# Designing a nanobody against a Pasteurellaceae tetratricopeptide repeat protein

The target, a tetratricopeptide repeat protein from Pasteurellaceae, or possibly one domain of it: MKLNKTLLSTLLLSFAIASNVYAETAEEKFSRAVQYDKQQNYQAAFPIFKEFAEQGDASSQFNLGLMFSNGDGVSQDYHQAAKWYQKAAEQGYAKAQAMLGGMYGLGQGVRQNGAAAKMWIGKACDNGYRDVCDLYRELNGGK

The starting nanobody, numbered sequentially like the target: QVQLVESGGGLVQPGRSLRLSCAASGYNFRRDDFAWYRQAPGKQRELVASILSDGITYYADSVKGRFTISRDNGKNTVYLQMNSLKPEDTAVYYCNVANEDYWGQGTQVTVSS

In silico complex, binder last:
Amino acid sequence: MKLNKTLLSTLLLSFAIASNVYAETAEEKFSRAVQYDKQQNYQAAFPIFKEFAEQGDASSQFNLGLMFSNGDGVSQDYHQAAKWYQKAAEQGYAKAQAMLGGMYGLGQGVRQNGAAAKMWIGKACDNGYRDVCDLYRELNGGK
Amino acid sequence: QVQLVESGGGLVQPGRSLRLSCAASGYNFRRDDFAWYRQAPGKQRELVASILSDGITYYADSVKGRFTISRDNGKNTVYLQMNSLKPEDTAVYYCNVANEDYWGQGTQVTVSS
């Protein structure tokens, strides 16, 4: 029994269209990691954030830093947290800049450095993390 | 939909303590940053304290050493422990999700003899 070439082509095209319609985008995969994290399913969230963080995604680098800082799905490690926050902060990710500023202020995961803390807090303010703008002005003598 | 509900305000004498609570719903609480702001009559709203999702805290100079911000991820609640209260701490206190336009309704704190 031979398959009809037209029917076979239609089935292959339909399969390809259905597969393309159901193919997970990078945005959908990232959203799934966010949902796993919200459910506290850190075992499922961590490998997805790690994959995107290694590809240079700043939001994923920030989320990976948070997971190391809190010990979510990995052993708590402030050194690793600071390293991942640094990568996101260098890309202008304001939340990571605020986190890194705090870590330098406390000497948490990095050697304490008030000048680095002030610099990163200022960048966080400039990049729209407005909660730290008053703090940055206080550090600059009320400017 | 997100909601923030402040509570724990009241009238107290100088030198006393209050603990404010902020119950949050509709958020990924563990990953959100929170702040307490206050607004006295005729003044602009000002930052009091903030707590980042990794537990790092910031305080306004006027409250350092007297106020403590904390969070309970199991209860989706942010707290402000206010010790050694002064008349200048009199204000409506607001809970906020940092960098978002989501505010609670506020709770009145009045410090008076």
């Amino acid at each position: 029994m031979k398959l009809n070439k037209t029917l076979l082509s239609t089935l292959l095209l339909s399969f390809a269209i259905a597969s393309n319609v159901y193919a997970e985008t990078a945005e959908e995969k990232f959203s799934r990691a966010v949902q796993y994290d919200k459910q506290q399913n850190y075992q499922a969230a961590f490998p997805i954030f790690k994959e995107f963080a290694e590809q240079g995604d700043a939001s994923s680098q920030f989320n990976l830093g948070l997971m190391f800082s809190n010990g979510d799905g990995v052993s708590q490690d402030y050194h690793q947290a600071a390293k991942w926050y640094q990568k996101a902060a260098e890309q202008g990710y304001a939340k990571a800049q605020a986190m890194l500023g705090g870590m330098y202020g406390l000497g948490q995961g990095v050697r304490q450095n008030g000048a680095a803390a002030k610099m990163w807090i200022g960048k966080a303010c400039d990049n729209g993390y407005r909660d730290v703008c008053d703090l940055y002005r206080e550090l600059n003598g009320g400017k | 939909q997100v909601q923030l509900v402040e509570s724990g305000g009241g009238l107290v004498q100088p030198g006393r303590s209050l603990r404010l609570s902020c119950a949050a719903s509709g958020y990924n609480f563990r990953r959100d940053d929170f702040a307490w702001y206050r607004q006295a009559p005729g003044k602009q709203r000002e930052l009091v304290a903030s707590i980042l999702s990794d537990g790092i805290t910031y305080y306004a100079d006027s409250v350092k050493g007297r106020f403590t911000i904390s969070r309970d991820n199991g209860k989706n609640t942010v707290y402000l422990q206010m010790n050694s209260l002064k008349p200048e701490d009199t204000a409506v206190y607001y809970c906020n999700v940092a960098n978002e336009d989501y505010w609670g309704q506020g709770t009145q704190v009045t410090v008076s003899s």

All structures and binding outcomes here are computed predictions, and none comes from an assay.

## Step 1: R31L/Y58W

R31L/Y58W is predicted to be severely damaging, and the variant finds no reliable binding position. In the starting design, R31 of CDR1 forms salt bridges with target D37 and D72 and lies against target L66. Y58 of CDR2 hydrogen-bonds to the backbone of target A98 and G102. Leucine cannot pair with acids, and tryptophan may be too large for a ring position so close to a helix. Either could explain the loss.

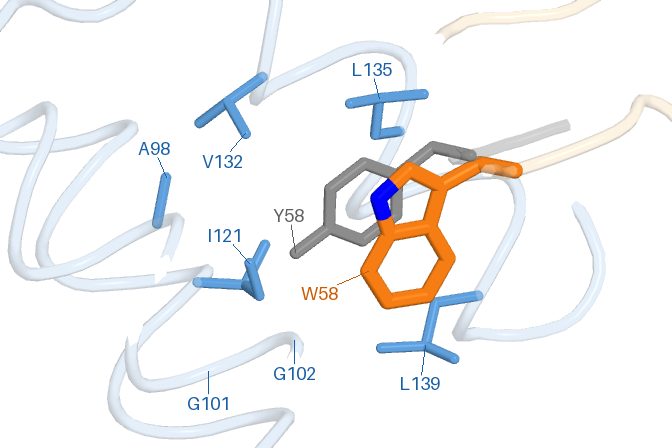
Y58W near target A98, G102 and L135, with the old side chain in gray, the new one in orange and target residues in blue. In every panel, a dashed line is a polar contact in that particular model; the text goes by what most predictions agree on, which may be fewer bonds.

## Step 2: R31S/N99F

R31S/N99F underperforms the starting design in silico by a wide margin, leaving the complex uncertain. Serine is too short to replace the salt bridges of binder R31, and it carries no charge. In CDR3, N99 rests against target Y129 and hydrogen-bonds to the backbone of target R130. A phenylalanine side chain offers no such bond and needs more room.

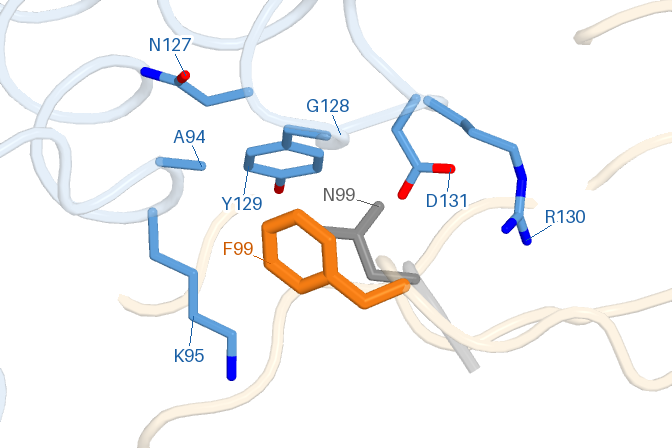
N99F beside target G128, Y129, R130 and D131.

## Step 3: R30H/S53L

By the score, R30H/S53L is far inferior, with no dependable binding mode. Binder R30 touches target Q40, hydrogen-bonds to Y42 and makes a second salt bridge to D72. Histidine is shorter and mostly neutral, so it probably cannot do the same. S53 in CDR2 makes a backbone hydrogen bond with target N70, and the bulk of leucine might disturb this close approach.

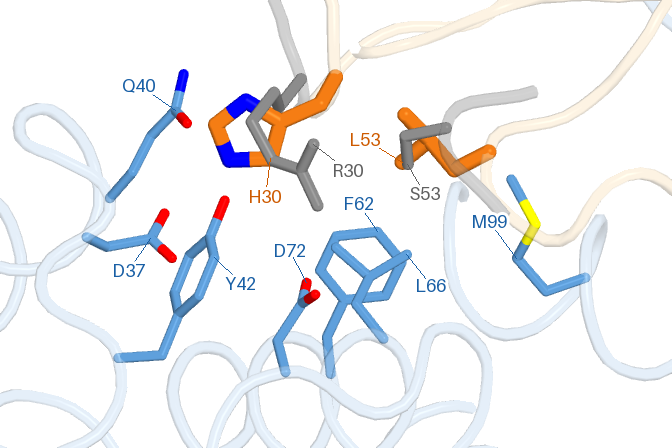
R30H and S53L with target Q40, Y42, L66 and D72.

## Step 4: R31Y/D54Y

R31Y/D54Y is also predicted to do heavy damage, and its placement is unresolved. Binder R31 again gives up its charge, while CDR2 trades D54, which hydrogen-bonds to target Y85 and touches M99, for a large ring. Leucine, serine and tyrosine at position 31 all accompany large losses. This suggests that the acidic patch needs arginine, although each variant carries a second replacement.

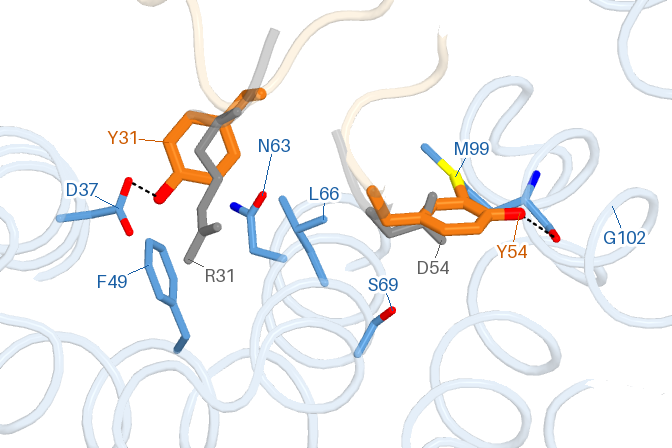
R31Y and D54Y among target D37, L66, S69 and M99.

## Step 5: S53D/I56V

S53D/I56V greatly underperforms in silico and yields no trustworthy complex. Aspartate puts a negative charge where binder S53 approaches target N70, next to the binder's already acidic D54. Valine shortens I56, the CDR2 side chain covering target M99 and G102. Unfavorable charge and reduced hydrophobic contact are both plausible causes.

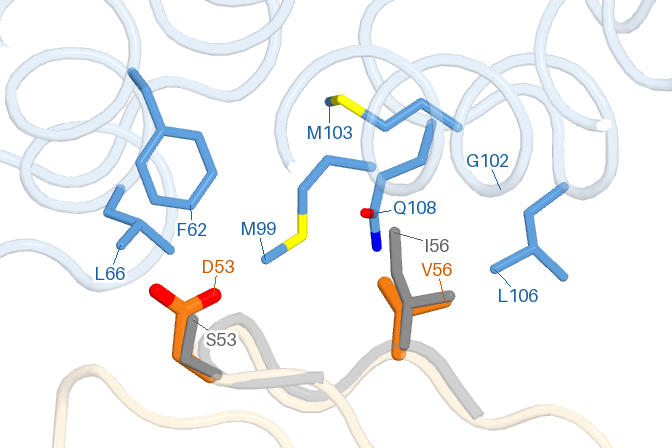
I56V and S53D, with the variant laid onto the earlier design's pose, near target L66, M99, G102 and M103.

## Step 6: Y58F/A98M

Y58F/A98M outperforms the starting design in silico and becomes the current lead. Without its hydroxyl, binder F58 loses the hydrogen bonds to the target backbone, but it keeps contact with G102 and L135 and adds I121. In CDR3, the binder's A98 only grazes target Y129 and D131, whereas M98 lies against both. Framework L47 also gains contact with target L135.

Closer nonpolar contact appears to outweigh the lost hydrogen bonds, though the gain cannot be assigned to either replacement alone.

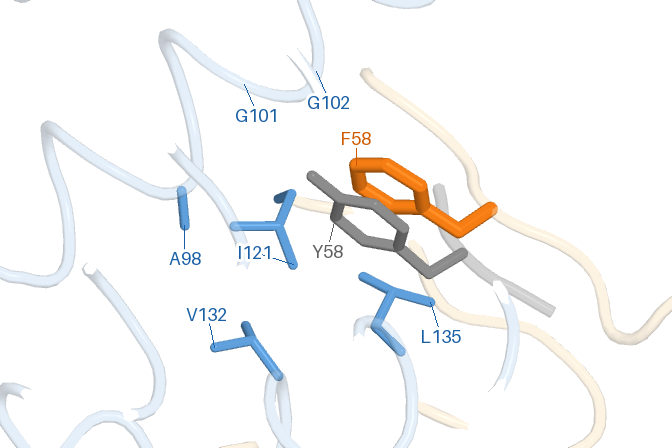
Y58F near target G102, I121 and L135.

## Step 7: M98L/N99V

Against the current lead, M98L/N99V is predicted to be very damaging, with no settled position on the target. In the lead, binder M98 contacts target Y129 and D131, while N99 touches Y129 and makes a backbone hydrogen bond with D131. Both new side chains are branched. Valine in particular restricts backbone geometry, which might keep CDR3 from fitting this target surface.

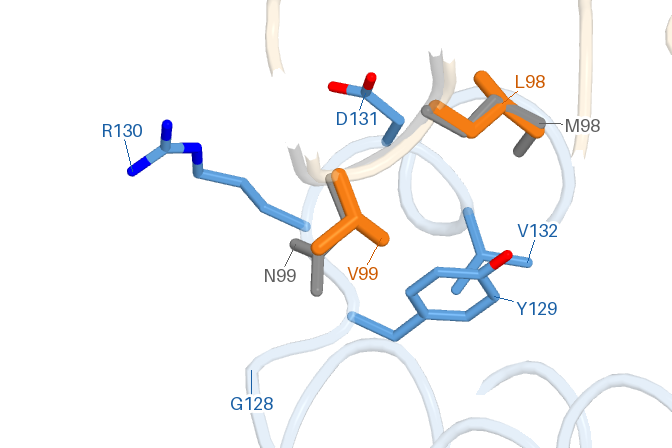
N99V and M98L beside target Y129, R130 and D131.

## Step 8: D33P

D33P alone is far inferior by the score, and the binding mode becomes uncertain. Binder D33 in CDR1 hydrogen-bonds to target Y129. Proline removes that bonding group, eliminates a backbone NH and constrains the chain. The loss belongs to this one replacement, but it could reflect the missing bond, a distorted CDR1 or both.

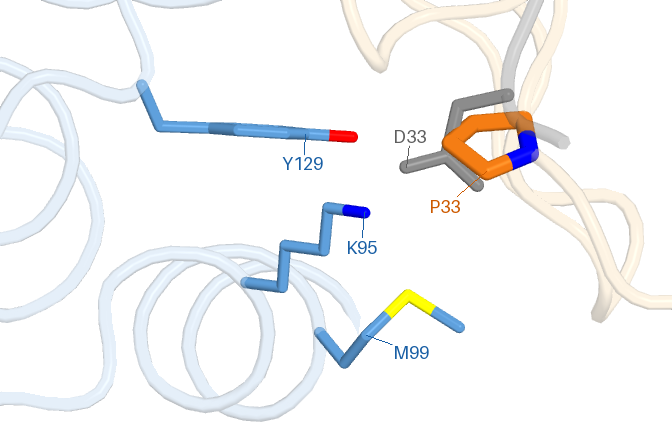
D33P near target K95, M99 and Y129.

## Step 9: N28E/F58M

N28E/F58M underperforms the current lead in silico. In CDR1, E28 keeps the contact that N28 has with target K38 and adds a salt bridge to it. Binder M58, however, touches only target L135, losing the phenyl ring's contacts with G102 and I121. The likely reading is that a new ion pair does not repay the lost hydrophobic fit. N28E is not tested alone.

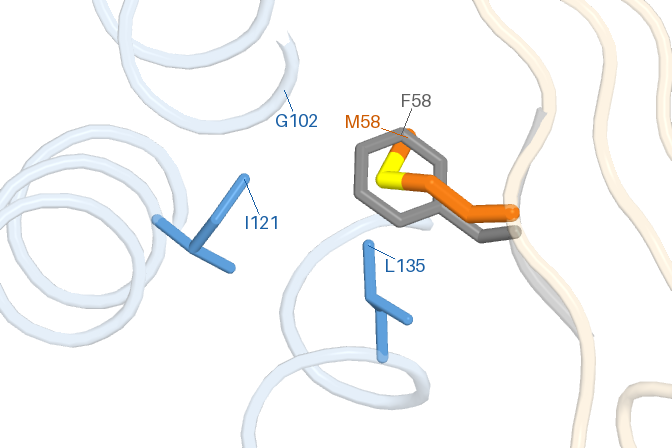
F58M with target G102, I121 and L135.

## Step 10: Y59W/N99R

A large drop in silico follows Y59W/N99R. Binder position 59 in CDR2 has no persistent target contact with either ring. R99 has none either, so the contact of N99 with target Y129 and its backbone hydrogen bond with D131 both disappear. Arginine might seem a natural partner for D131, yet no salt bridge forms. The contacts point to position 99, although an indirect effect of W59 remains possible.

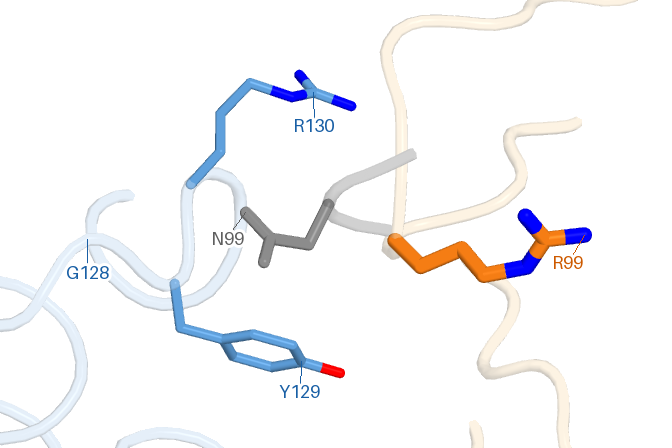
N99R beside target G128, Y129 and R130.

## Step 11: L52F

L52F is predicted to be advantageous and joins Y58F/A98M in the current lead. In the previous lead, L52 of CDR2 touches only target M99. Phenylalanine reaches target A98, M99, Y129, V132 and L135, apparently filling a hydrophobic hollow that leucine leaves partly empty. Elsewhere, framework Y37 gains contact with target D134, and binder D54 loses contact with M99. As this is a single replacement, F52 earns the credit.

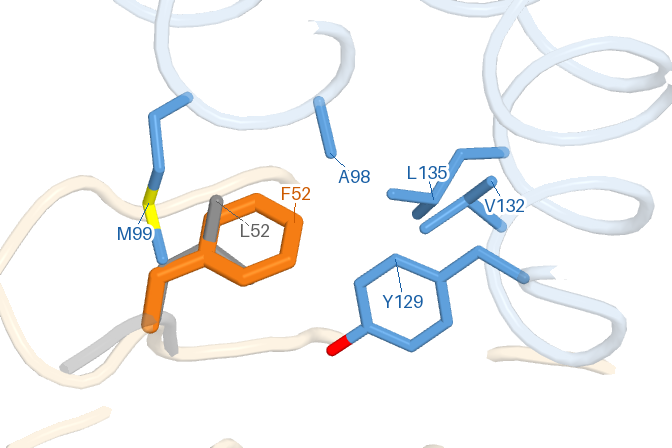
L52F among target A98, M99, Y129, V132 and L135.

## Step 12: F52Y/D101A

F52Y/D101A is greatly inferior to the new lead by the score. Binder Y52 retains target A98 and M99 but loses Y129, V132 and L135. Position 101 in CDR3 makes no lasting target contact before or after. Tyrosine differs from phenylalanine by just a hydroxyl, and that polar group probably fits poorly in the nonpolar hollow.

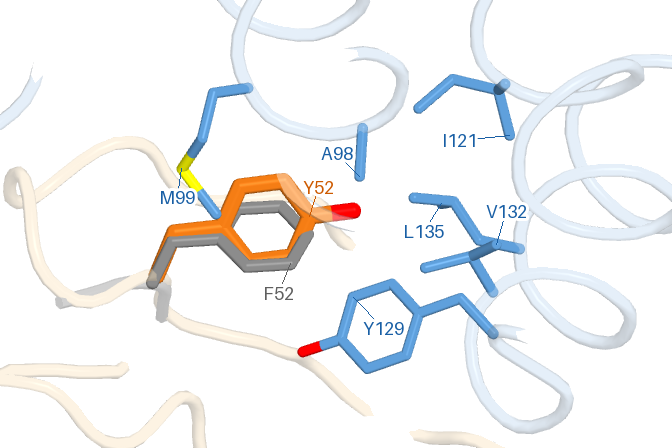
F52Y with target A98, M99, Y129, V132 and L135.

## Step 13: F52Y/D101L

F52Y/D101L likewise underperforms badly in silico, this time without a reliable complex. The two large losses share Y52, which strengthens the case against a hydroxyl at the binder position facing target V132 and L135. Both also remove binder D101, however, and that residue could support the shape of CDR3 without touching the target.

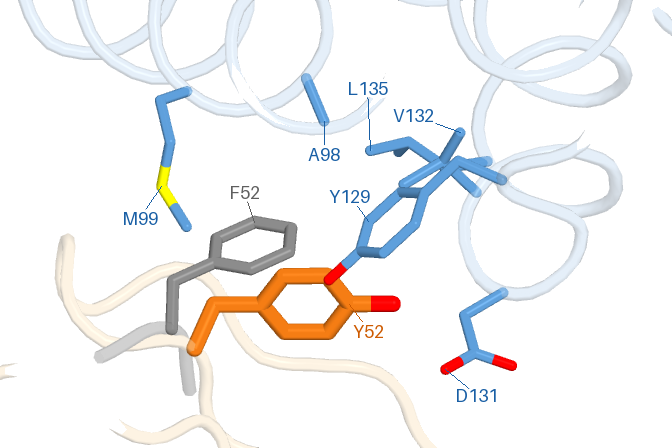
F52Y near target M99, Y129, D131, V132 and L135.

## Step 14: N28Y/R30M

N28Y/R30M is predicted to be damaging. Binder Y28 keeps the contact with target K38 and also lies against D37 and hydrogen-bonds to it. M30 still touches target Q40 but loses the arginine's hydrogen bond to Y42 and salt bridge with D72. Binder F52 also loses contact with target V132. The gains at position 28 seem insufficient, and together with step 3 this argues for retaining R30.

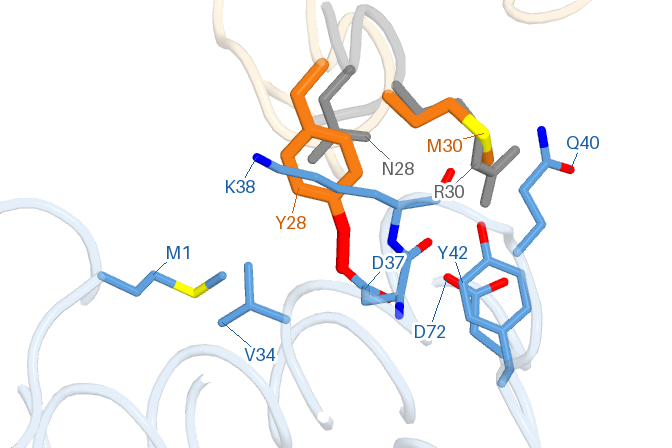
R30M and N28Y near target D37, K38, Q40, Y42 and D72.

## Step 15: D54N/M98G

D54N/M98G is predicted to be tolerated, scoring about level with the current lead, which stays in place. Binder D54 touches target L66 and hydrogen-bonds to Y85, whereas neutral N54 rests against M99 instead. Binder G98 only brushes target Y129 and D131, and F52 loses contact with L135. Either both replacements matter little, or a benefit from one offsets a cost from the other.

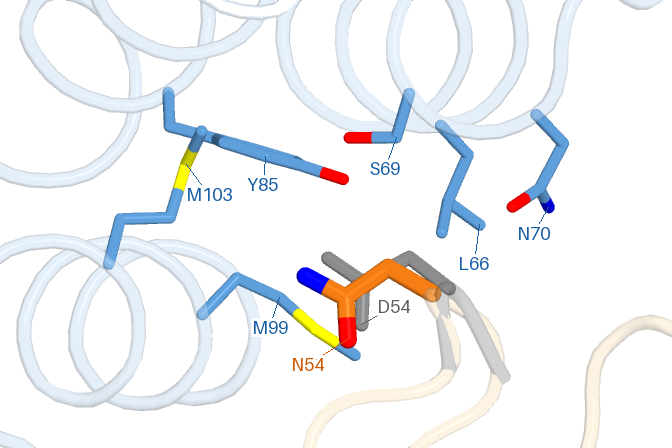
D54N among target L66, N70, Y85 and M99.

## Step 16: D54N/N99G

D54N/N99G outperforms the current lead in silico, and both replacements are kept. Binder N54 again exchanges target L66 and Y85 for M99, while binder M98 remains in place. G99 gives up contact with target Y129 but preserves the backbone hydrogen bond with D131.

The contacts alone do not explain the gain. Removing a charge beside target M99 may help, and glycine may let CDR3 settle more easily, which would fit the losses seen with phenylalanine, valine and arginine at binder position 99. Neither replacement is tested alone.

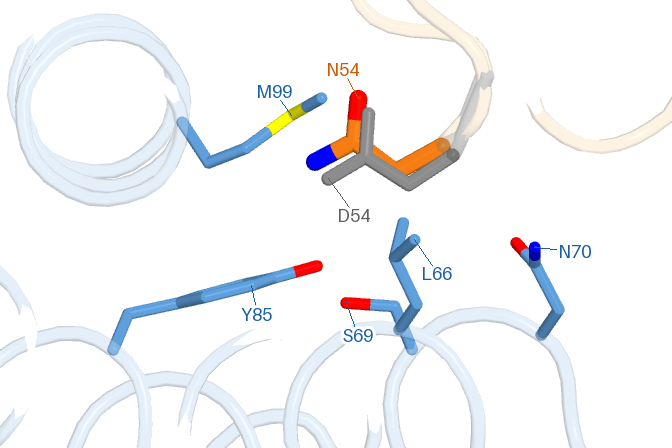
D54N with target L66, S69, N70, Y85 and M99.

## The final design and what the target wants

The best design overall carries L52F/D54N/Y58F/A98M/N99G. It is far superior to the start by the score, and its interface is predicted with confidence.

Final sequence: QVQLVESGGGLVQPGRSLRLSCAASGYNFRRDDFAWYRQAPGKQRELVASIFSNGITFYADSVKGRFTISRDNGKNTVYLQMNSLKPEDTAVYYCNVMGEDYWGQGTQVTVSS

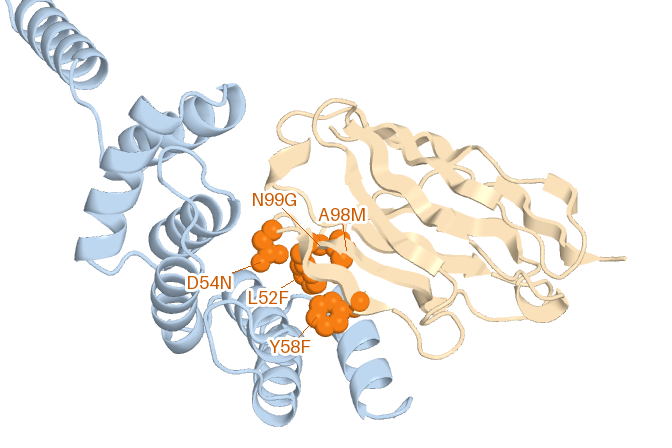
The whole final complex, with the target in pale blue, the binder in pale orange and side chains that differ from the start as orange spheres.

The predictions favor positive charge in CDR1, where R30 and R31 pair with target D72 and R31 also with D37. They favor keeping binder D33 as the partner of target Y129. New contacts at binder position 28 do not appear to compensate for losses elsewhere.

In CDR2, they favor nonpolar side chains against the target's helices. F52, the best-supported gain, covers target A98, M99, V132 and L135. F58 covers G102 and L135, and I56 meets G102, M103 and L106. Small S53 and neutral N54 suit the neighboring surface at target N70 and M99. The framework contributes too, with Y37 hydrogen-bonding to target D134 and L47 touching D134 and L135.

In CDR3, the preferred combination is M98 against target Y129 and D131, followed by G99, which bonds to D131 through the backbone.

The predictions argue against proline at binder position 33. With less certainty, because these replacements come in pairs, they also disfavor removing either CDR1 arginine, tyrosine at 52, leucine or aspartate at 53, tryptophan or methionine at 58, and bulky or branched side chains at 99.